The binder covers a surface of β-strands and adjoining loops on a DUF2188 domain-containing protein from Halobacteria, where aromatic side chains lie among acidic and basic ones. The starting design, a 93-residue minibinder, meets this surface mainly with its first two helices.

Target sequence: MDWTHEERDDGAVWSRSDRNAFVRLRHTADDRWAVTLDRLEQAPDGETYRHETFEEREAAERQAEEWRSA

Starting binder: SEELREFLQARQPIILEALDLTEDKFGITDGEELRILKKLMMLVVRMAFESGNYEIPSVEEAKEKYGDAFEKWYGKLSEEQREAFRELVKKLQ

Co-folded model of the target and the binder:
């Protein structure tokens, strides 16, 4: 499935075309970068919520890409 | 059902924003703890859908109605995490 990208002031959001999965990149209050994978319970590939933090935005973006490719 | 899916999808951005605020305000960064909070939020949203008027219930109403199903997840929370959950529910209302 395809993903659409929206840039935000504090990060970015990728939304899967079926609207059942989201990957979010966010600059956190403690000056790190959080990335989340969130799939709804009805998603055909199953529910999940995963959260990782990184010191650098580039590392977080690599994680986001890996989750969108899985 | 298709209606339930659409209802949940419409609320997911709000739930995700609330989880972000929980991370920043309460310092809850553990993925499994955040996942438990998300599951509880989704249960509350399902309860609103099932009510027919789409009103988000209180934590107390959800606990009373779902009993063991709600307590399965809520019982895993510390008191600080329960406070965070109450704040999240308010964000949906």
């Amino acid at each position: 499935m395809d993903w659409t990208h929206e840039e935000r002031d504090d990060g970015a959001v990728w939304s899967r075309s079926d609207r059942n999965a989201f990957v979010r990149l966010r600059h956190t209050a403690d000056d790190r970068w959080a990335v989340t994978l969130d799939r709804l319970e009805q998603a055909p590939d199953g529910e999940t919520y995963r959260h990782e933090t990184f010191e650098e935005r580039e590392a977080a973006e690599r994680q986001a890409e890996e989750w969108r490719s899985a | 059902s298709e209606e339930l899916r659409e209802f949940l999808q419409a609320r997911q951005p709000i739930i995700l924003e609330a989880l972000d605020l929980t991370e920043d305000k309460f310092g809850i960064t553990d993925g499994e703890e955040l996942r438990i909070l998300k599951k509880l939020m989704m249960l509350v949203v399902r309860m609103a859908f099932e009510s027919g008027n789409y009103e988000i219930p209180s934590v107390e109403e959800a606990k009373e109605k779902y009993g063991d199903a709600f307590e399965k997840w809520y019982g895993k929370l510390s008191e600080e995490q329960r406070e965070a959950f109450r704040e999240l529910v308010k964000k949906l209302q």

All structures and binding effects here are computed, not measured, and may be mistaken. Each mutant is made from the running best, initially the starting design, and compared with it. Substitutions always refer to the binder.

## Mutant 1

Problem: Is Q9H+R46Q predicted to improve binding to the target?

Solution: No, the predicted effect is roughly neutral. On helix 1, binder Q9 hydrogen-bonds to target N20 and the backbone of D18 and R19, and rests against R19 and L40. Histidine keeps only the packing with R19. On helix 2, R46Q removes a salt bridge to target E41. These polar links appear dispensable here, but the starting design stays.

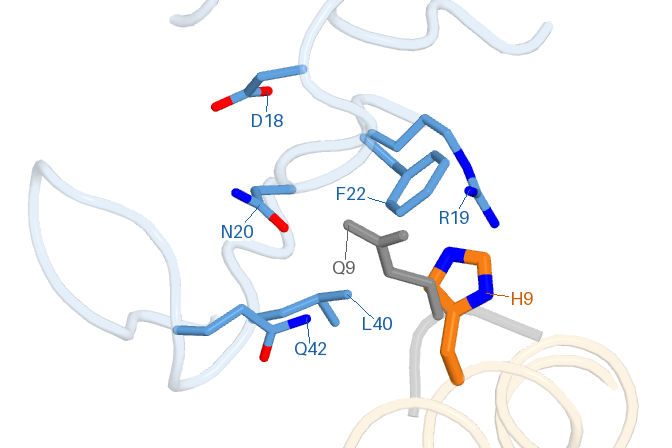
Q9H, with the old side chain gray, the new one orange, and target D18, R19, N20, F22, L40 and Q42 blue. The close-ups each come from a single predicted structure, whose polar contacts are dashed; a bond that most other predictions lack is treated as absent in the text.

## Mutant 2

Problem: Is the Q9K+L34I variant expected to bind more tightly than the running best?

Solution: No, it is expected to bind less tightly and is dropped. Its placement is uncertain, so its contacts are unknown. Lysine may be repelled by target R19, or β-branched isoleucine may fit poorly where binder L34, on helix 2, meets target Y49 and H51.

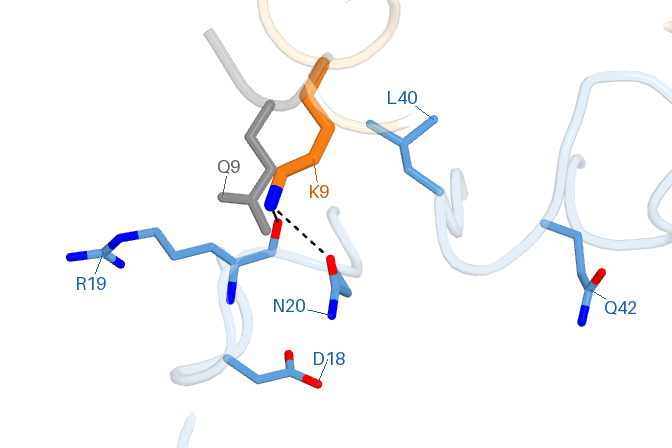
Q9K beside target D18, R19, N20, L40 and Q42.

## Mutant 3

Problem: Does L16F+L19A+L34S weaken the modelled interaction?

Solution: Yes, the modelled interaction weakens, and the running best stands. Binder L16 ordinarily lies against target F22, R24 and D38, while binder L19 and L34 both touch target Y49. No reliable arrangement emerges for the mutant. Alanine and serine probably leave the tyrosine less covered, and phenylalanine may crowd its site, but the effects cannot be separated.

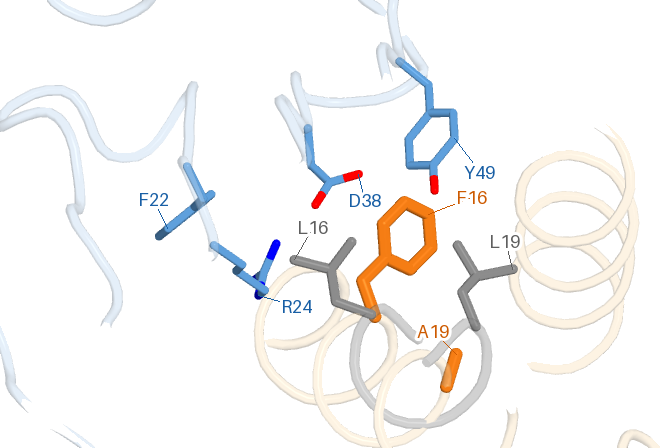
L16F+L19A with target F22, R24, D38 and Y49.

## Mutant 4

Problem: Does predicted binding survive R5L+L34Y intact?

Solution: No, predicted binding weakens greatly, and the pair is discarded. Binder R5, early in helix 1, touches target Q42 beforehand, and the mutant cannot be placed with confidence. A tyrosine at binder position 34 may be too bulky beside target Y49 and H51, though neither substitution is tested alone.

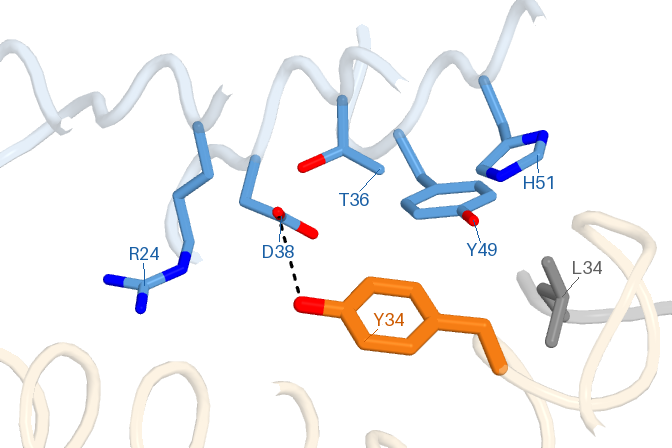
L34Y with target R24, T36, D38, Y49 and H51.

## Mutant 5

Problem: Does L16I+D24N+L34P improve computed binding?

Solution: No, computed binding is far worse, so nothing carries forward. Binder D24 forms a salt bridge with target R26 and contacts target A29, including a backbone hydrogen bond. Without a trustworthy mutant complex, only chemistry suggests reasons: asparagine lacks the charge, isoleucine reshapes the contact with target F22, and proline probably distorts helix 2.

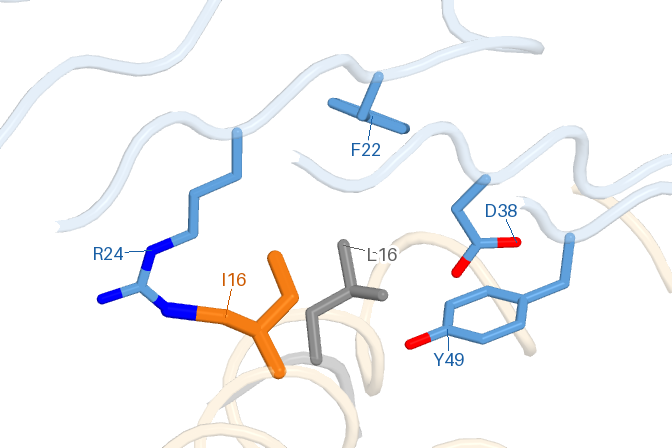
L16I near target F22, R24, D38 and Y49.

## Mutant 6

Problem: Is the Q9E variant predicted to bind more tightly than the running best?

Solution: No, about as tightly in the prediction, and it is not adopted. Glutamate keeps glutamine's length and its contact with target L40, but exchanges the hydrogen bonds to the target loop for a salt bridge with R19. Binder K38 also loses its packing against target D38. Gains and losses seem to cancel.

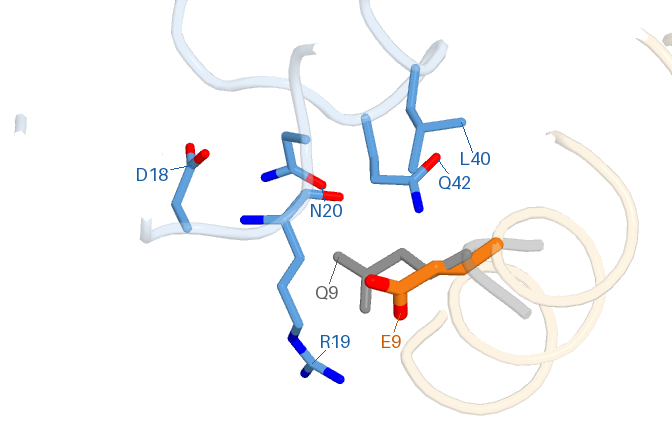
Q9E beside target D18, R19, N20, L40 and Q42.

## Mutant 7

Problem: Is T22V+R35K+K38R expected to weaken the interaction?

Solution: No, the interaction is expected to tighten, and this becomes the running best. Binder R38 retains lysine's contacts with target D38 and Y49 and adds packing and a salt bridge with target E47. Binder K35 gives up arginine's bridge to E47 but still touches Y49. Binder position 22 has no lasting contact either way. Arginine's broad charged group spanning neighboring acids plausibly helps, though K38R is not isolated.

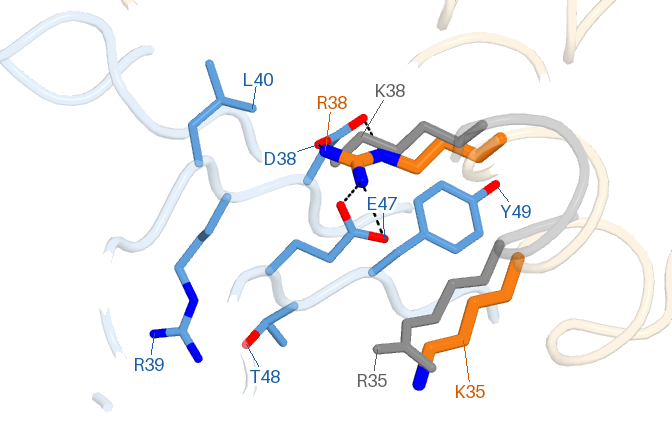
K38R+R35K with target D38, R39, L40, E47, T48 and Y49.

## Mutant 8

Problem: Does modelled binding come through Q12Y+D24F intact?

Solution: No, modelled binding falls sharply, and the mutant is set aside. Binder Q12, on helix 1, nestles among target F22, D38 and L40, hydrogen-bonding to the side chain and backbone of D38. The new contacts are unresolved, but tyrosine probably cannot copy that geometry, and phenylalanine cannot replace binder D24's salt bridge to target R26.

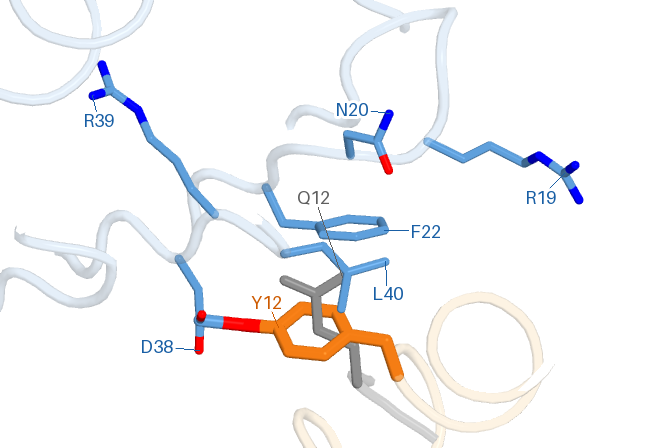
Q12Y among target R19, N20, F22, D38, R39 and L40.

## Mutant 9

Problem: Does E23D+L34Q improve predicted binding?

Solution: No, it makes predicted binding much worse and is not kept. On helix 1, binder D23 retains the salt bridge to target R26 and adds one to target R24. Binder Q34 still touches target Y49, but both substituted positions lose target H51. Binder Q9 also loses its hydrogen bonds to the target backbone, and binder K35 leaves Y49. A polar amide may be a poor replacement for leucine against aromatic rings.

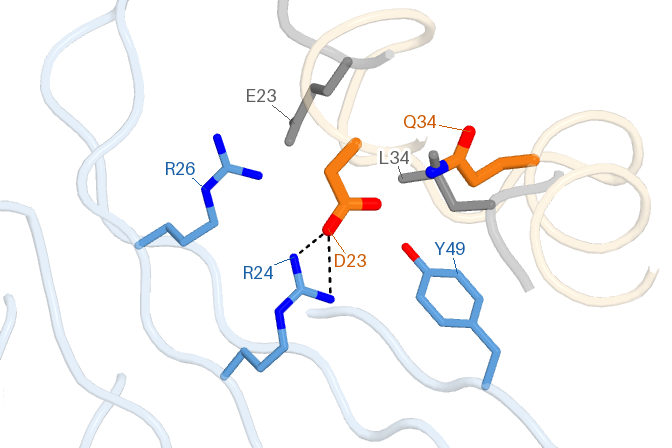
E23D+L34Q with target R24, R26 and Y49, the old binder laid onto the new pose.

## Mutant 10

Problem: Is the L16M+L92A variant computed to bind more tightly than the running best?

Solution: Yes, it is computed to bind more tightly, and both substitutions carry forward. Binder M16 still lies against target F22, R24 and D38, though its backbone hydrogen bond to R24 goes. Binder E17 gains a salt bridge to target R24, while binder Q9 loses its bond to the target R19 backbone. Flexible methionine may settle better on the strands, but L92A on helix 5 could contribute despite having no stable target contact.

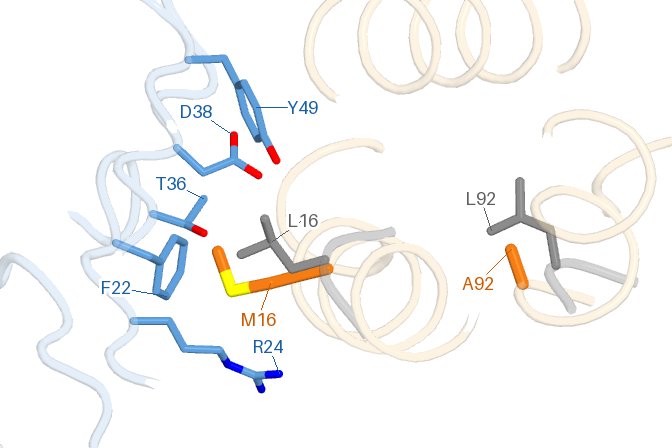
L16M+L92A, with target F22, R24, T36, D38 and Y49.

## Mutant 11

Problem: Does M42F weaken the predicted interaction?

Solution: Yes, the predicted interaction weakens, so M42 stays. On helix 2, methionine only grazes target L40, whereas phenylalanine packs against it. Binder Q9 regains its bond to the target R19 backbone, and binder R38 gains packing with target D38. These added contacts do not explain the loss.

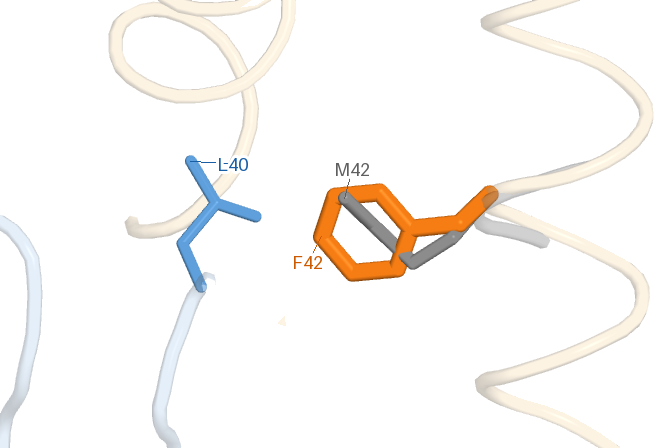
M42F beside target L40.

## Mutant 12

Problem: Is binding expected to survive E23A intact?

Solution: Yes, and predicted binding improves, giving a new running best. Alanine gives up a salt bridge to target R26 and a hydrogen bond to target H51. Binder M16 and D20 now reach target T36, and binder R38 packs against target D38, while binder E17 loses its bridge to target R24 and binder D24 leaves target A29. A small, helix-favoring residue may let helix 1 seat better.

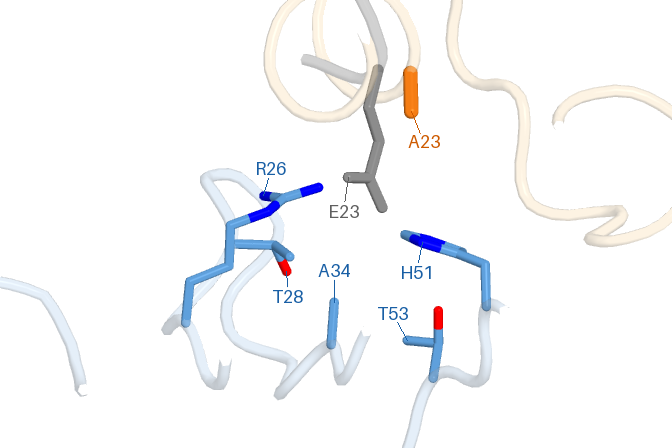
E23A with target R26, T28, A34, H51 and T53.

## Mutant 13

Problem: Does E33A improve modelled binding?

Solution: No, modelled binding becomes far worse, and E33 is retained. Neither side chain at this helix 2 position steadily touches the target. Binder R38 gains a hydrogen bond to target T48 and loses packing with target D38, which hardly accounts for so large an effect. An indirect role within the binder is possible.

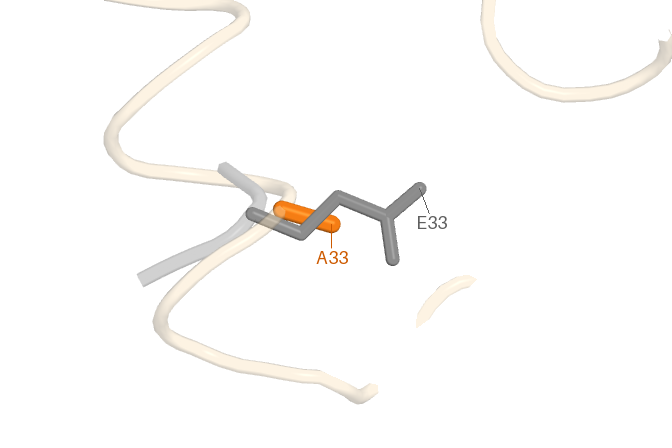
E33A, with no target residue close enough to draw.

## Mutant 14

Problem: Is the Q9N variant expected to bind more tightly than the running best?

Solution: No, less tightly by prediction, so Q9 remains. Asparagine keeps the hydrogen bond to target N20 but loses target L40 and the D18 backbone, while binder R38 and R46 gain salt bridges to target E47. Shorter reach may matter, though Q9H+R46Q sheds those same contacts with little effect, so they are not a full explanation.

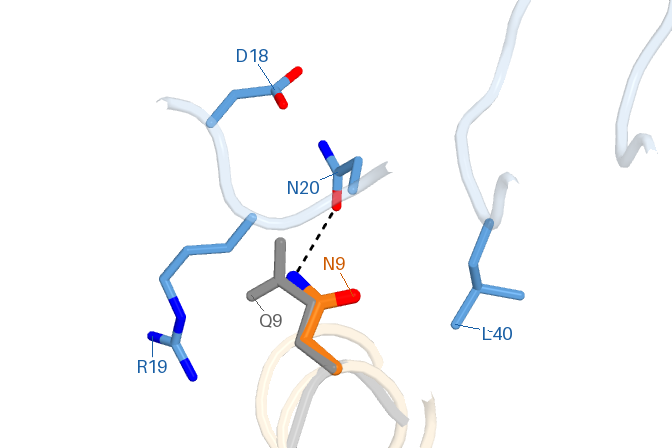
Q9N beside target D18, R19, N20 and L40.

## Mutant 15

Problem: Does R5L+K35A weaken the computed interaction?

Solution: No, the computed interaction tightens, and the pair is kept. Binder R5 by now only brushes target N20, whereas L5 rests on target Q42 and hydrogen-bonds to it through its own backbone. Binder A35 still touches target Y49 but lacks the bridge to target E47 that K35 has regained. Binder R38 and R46 pick up bridges to target E47 and E41, respectively, while helix 1 loses some contacts with target D18, R24 and T36. Either substitution could drive the gain, and leucine's acceptance here points to L34Y as the likelier trouble in mutant 4.

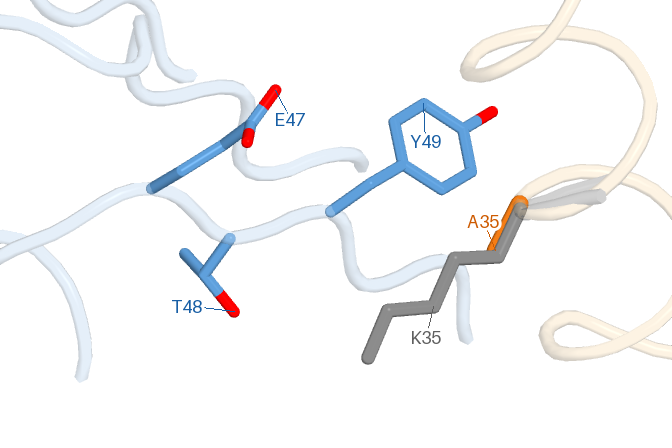
K35A with target E47, T48 and Y49.

## Mutant 16

Problem: Does predicted binding survive Q12M+R38Q intact?

Solution: No, predicted binding weakens severely, and the running best stands. Binder M12 preserves the packing but loses glutamine's hydrogen bonds to target D38. Binder Q38 hydrogen-bonds to that aspartate and touches target Y49, yet loses the salt bridges to target D38 and E47 and the bond to the target R39 backbone. Binder L5 also leaves target Q42. Packing alone seems insufficient around these acids, although the two substitutions cannot be judged separately.

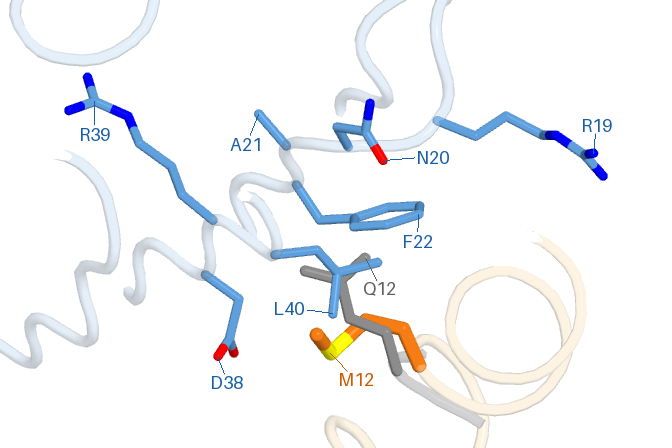
Q12M among target R19, N20, A21, F22, D38, R39 and L40.

## What the target wants

The best design overall is mutant 15, predicted to bind far better than the start, with a confidently modelled interface. Relative to the start, it carries R5L+L16M+T22V+E23A+R35A+K38R+L92A.

Final binder: SEELLEFLQARQPIIMEALDLVADKFGITDGEELAILRKLMMLVVRMAFESGNYEIPSVEEAKEKYGDAFEKWYGKLSEEQREAFRELVKKAQ

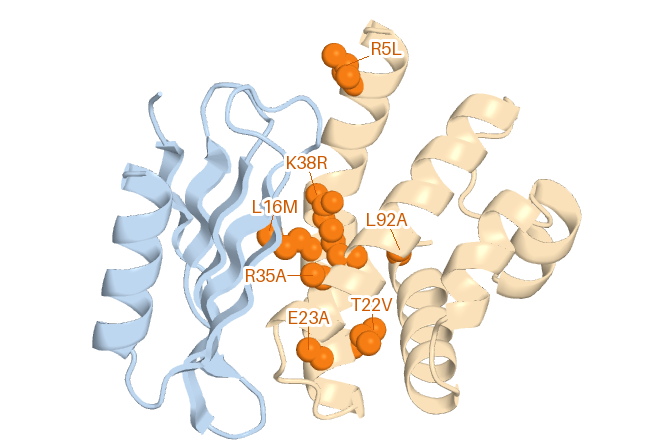
The final complex, with the target pale blue, the binder pale orange, and side chains that differ from the start as orange spheres.

The predictions favor nonpolar, nonaromatic side chains over the target's rings: binder M16 on target F22, binder L19 on target Y49, and binder L34 against target Y49 and H51. Every mutant replacing L34 fares worse, though always alongside other substitutions.

Around that core, the favored designs match polar groups. Binder Q12 hydrogen-bonds to target D38, binder R38 spans target D38 and E47, and acidic binder D20 and D24 face the basic patch of target R24 and R26. Binder position 9 accepts glutamine or glutamate, and position 23 prefers alanine to glutamate. Binder L5 and A35 are favored as a pair.

The predictions argue against shortening binder Q9 to asparagine, replacing binder E33 with alanine, or introducing aromatic bulk at the interface positions tried, although only M42F tests that alone. They do not consistently reward extra contacts, so a new salt bridge or packing contact is not enough reason to keep a substitution.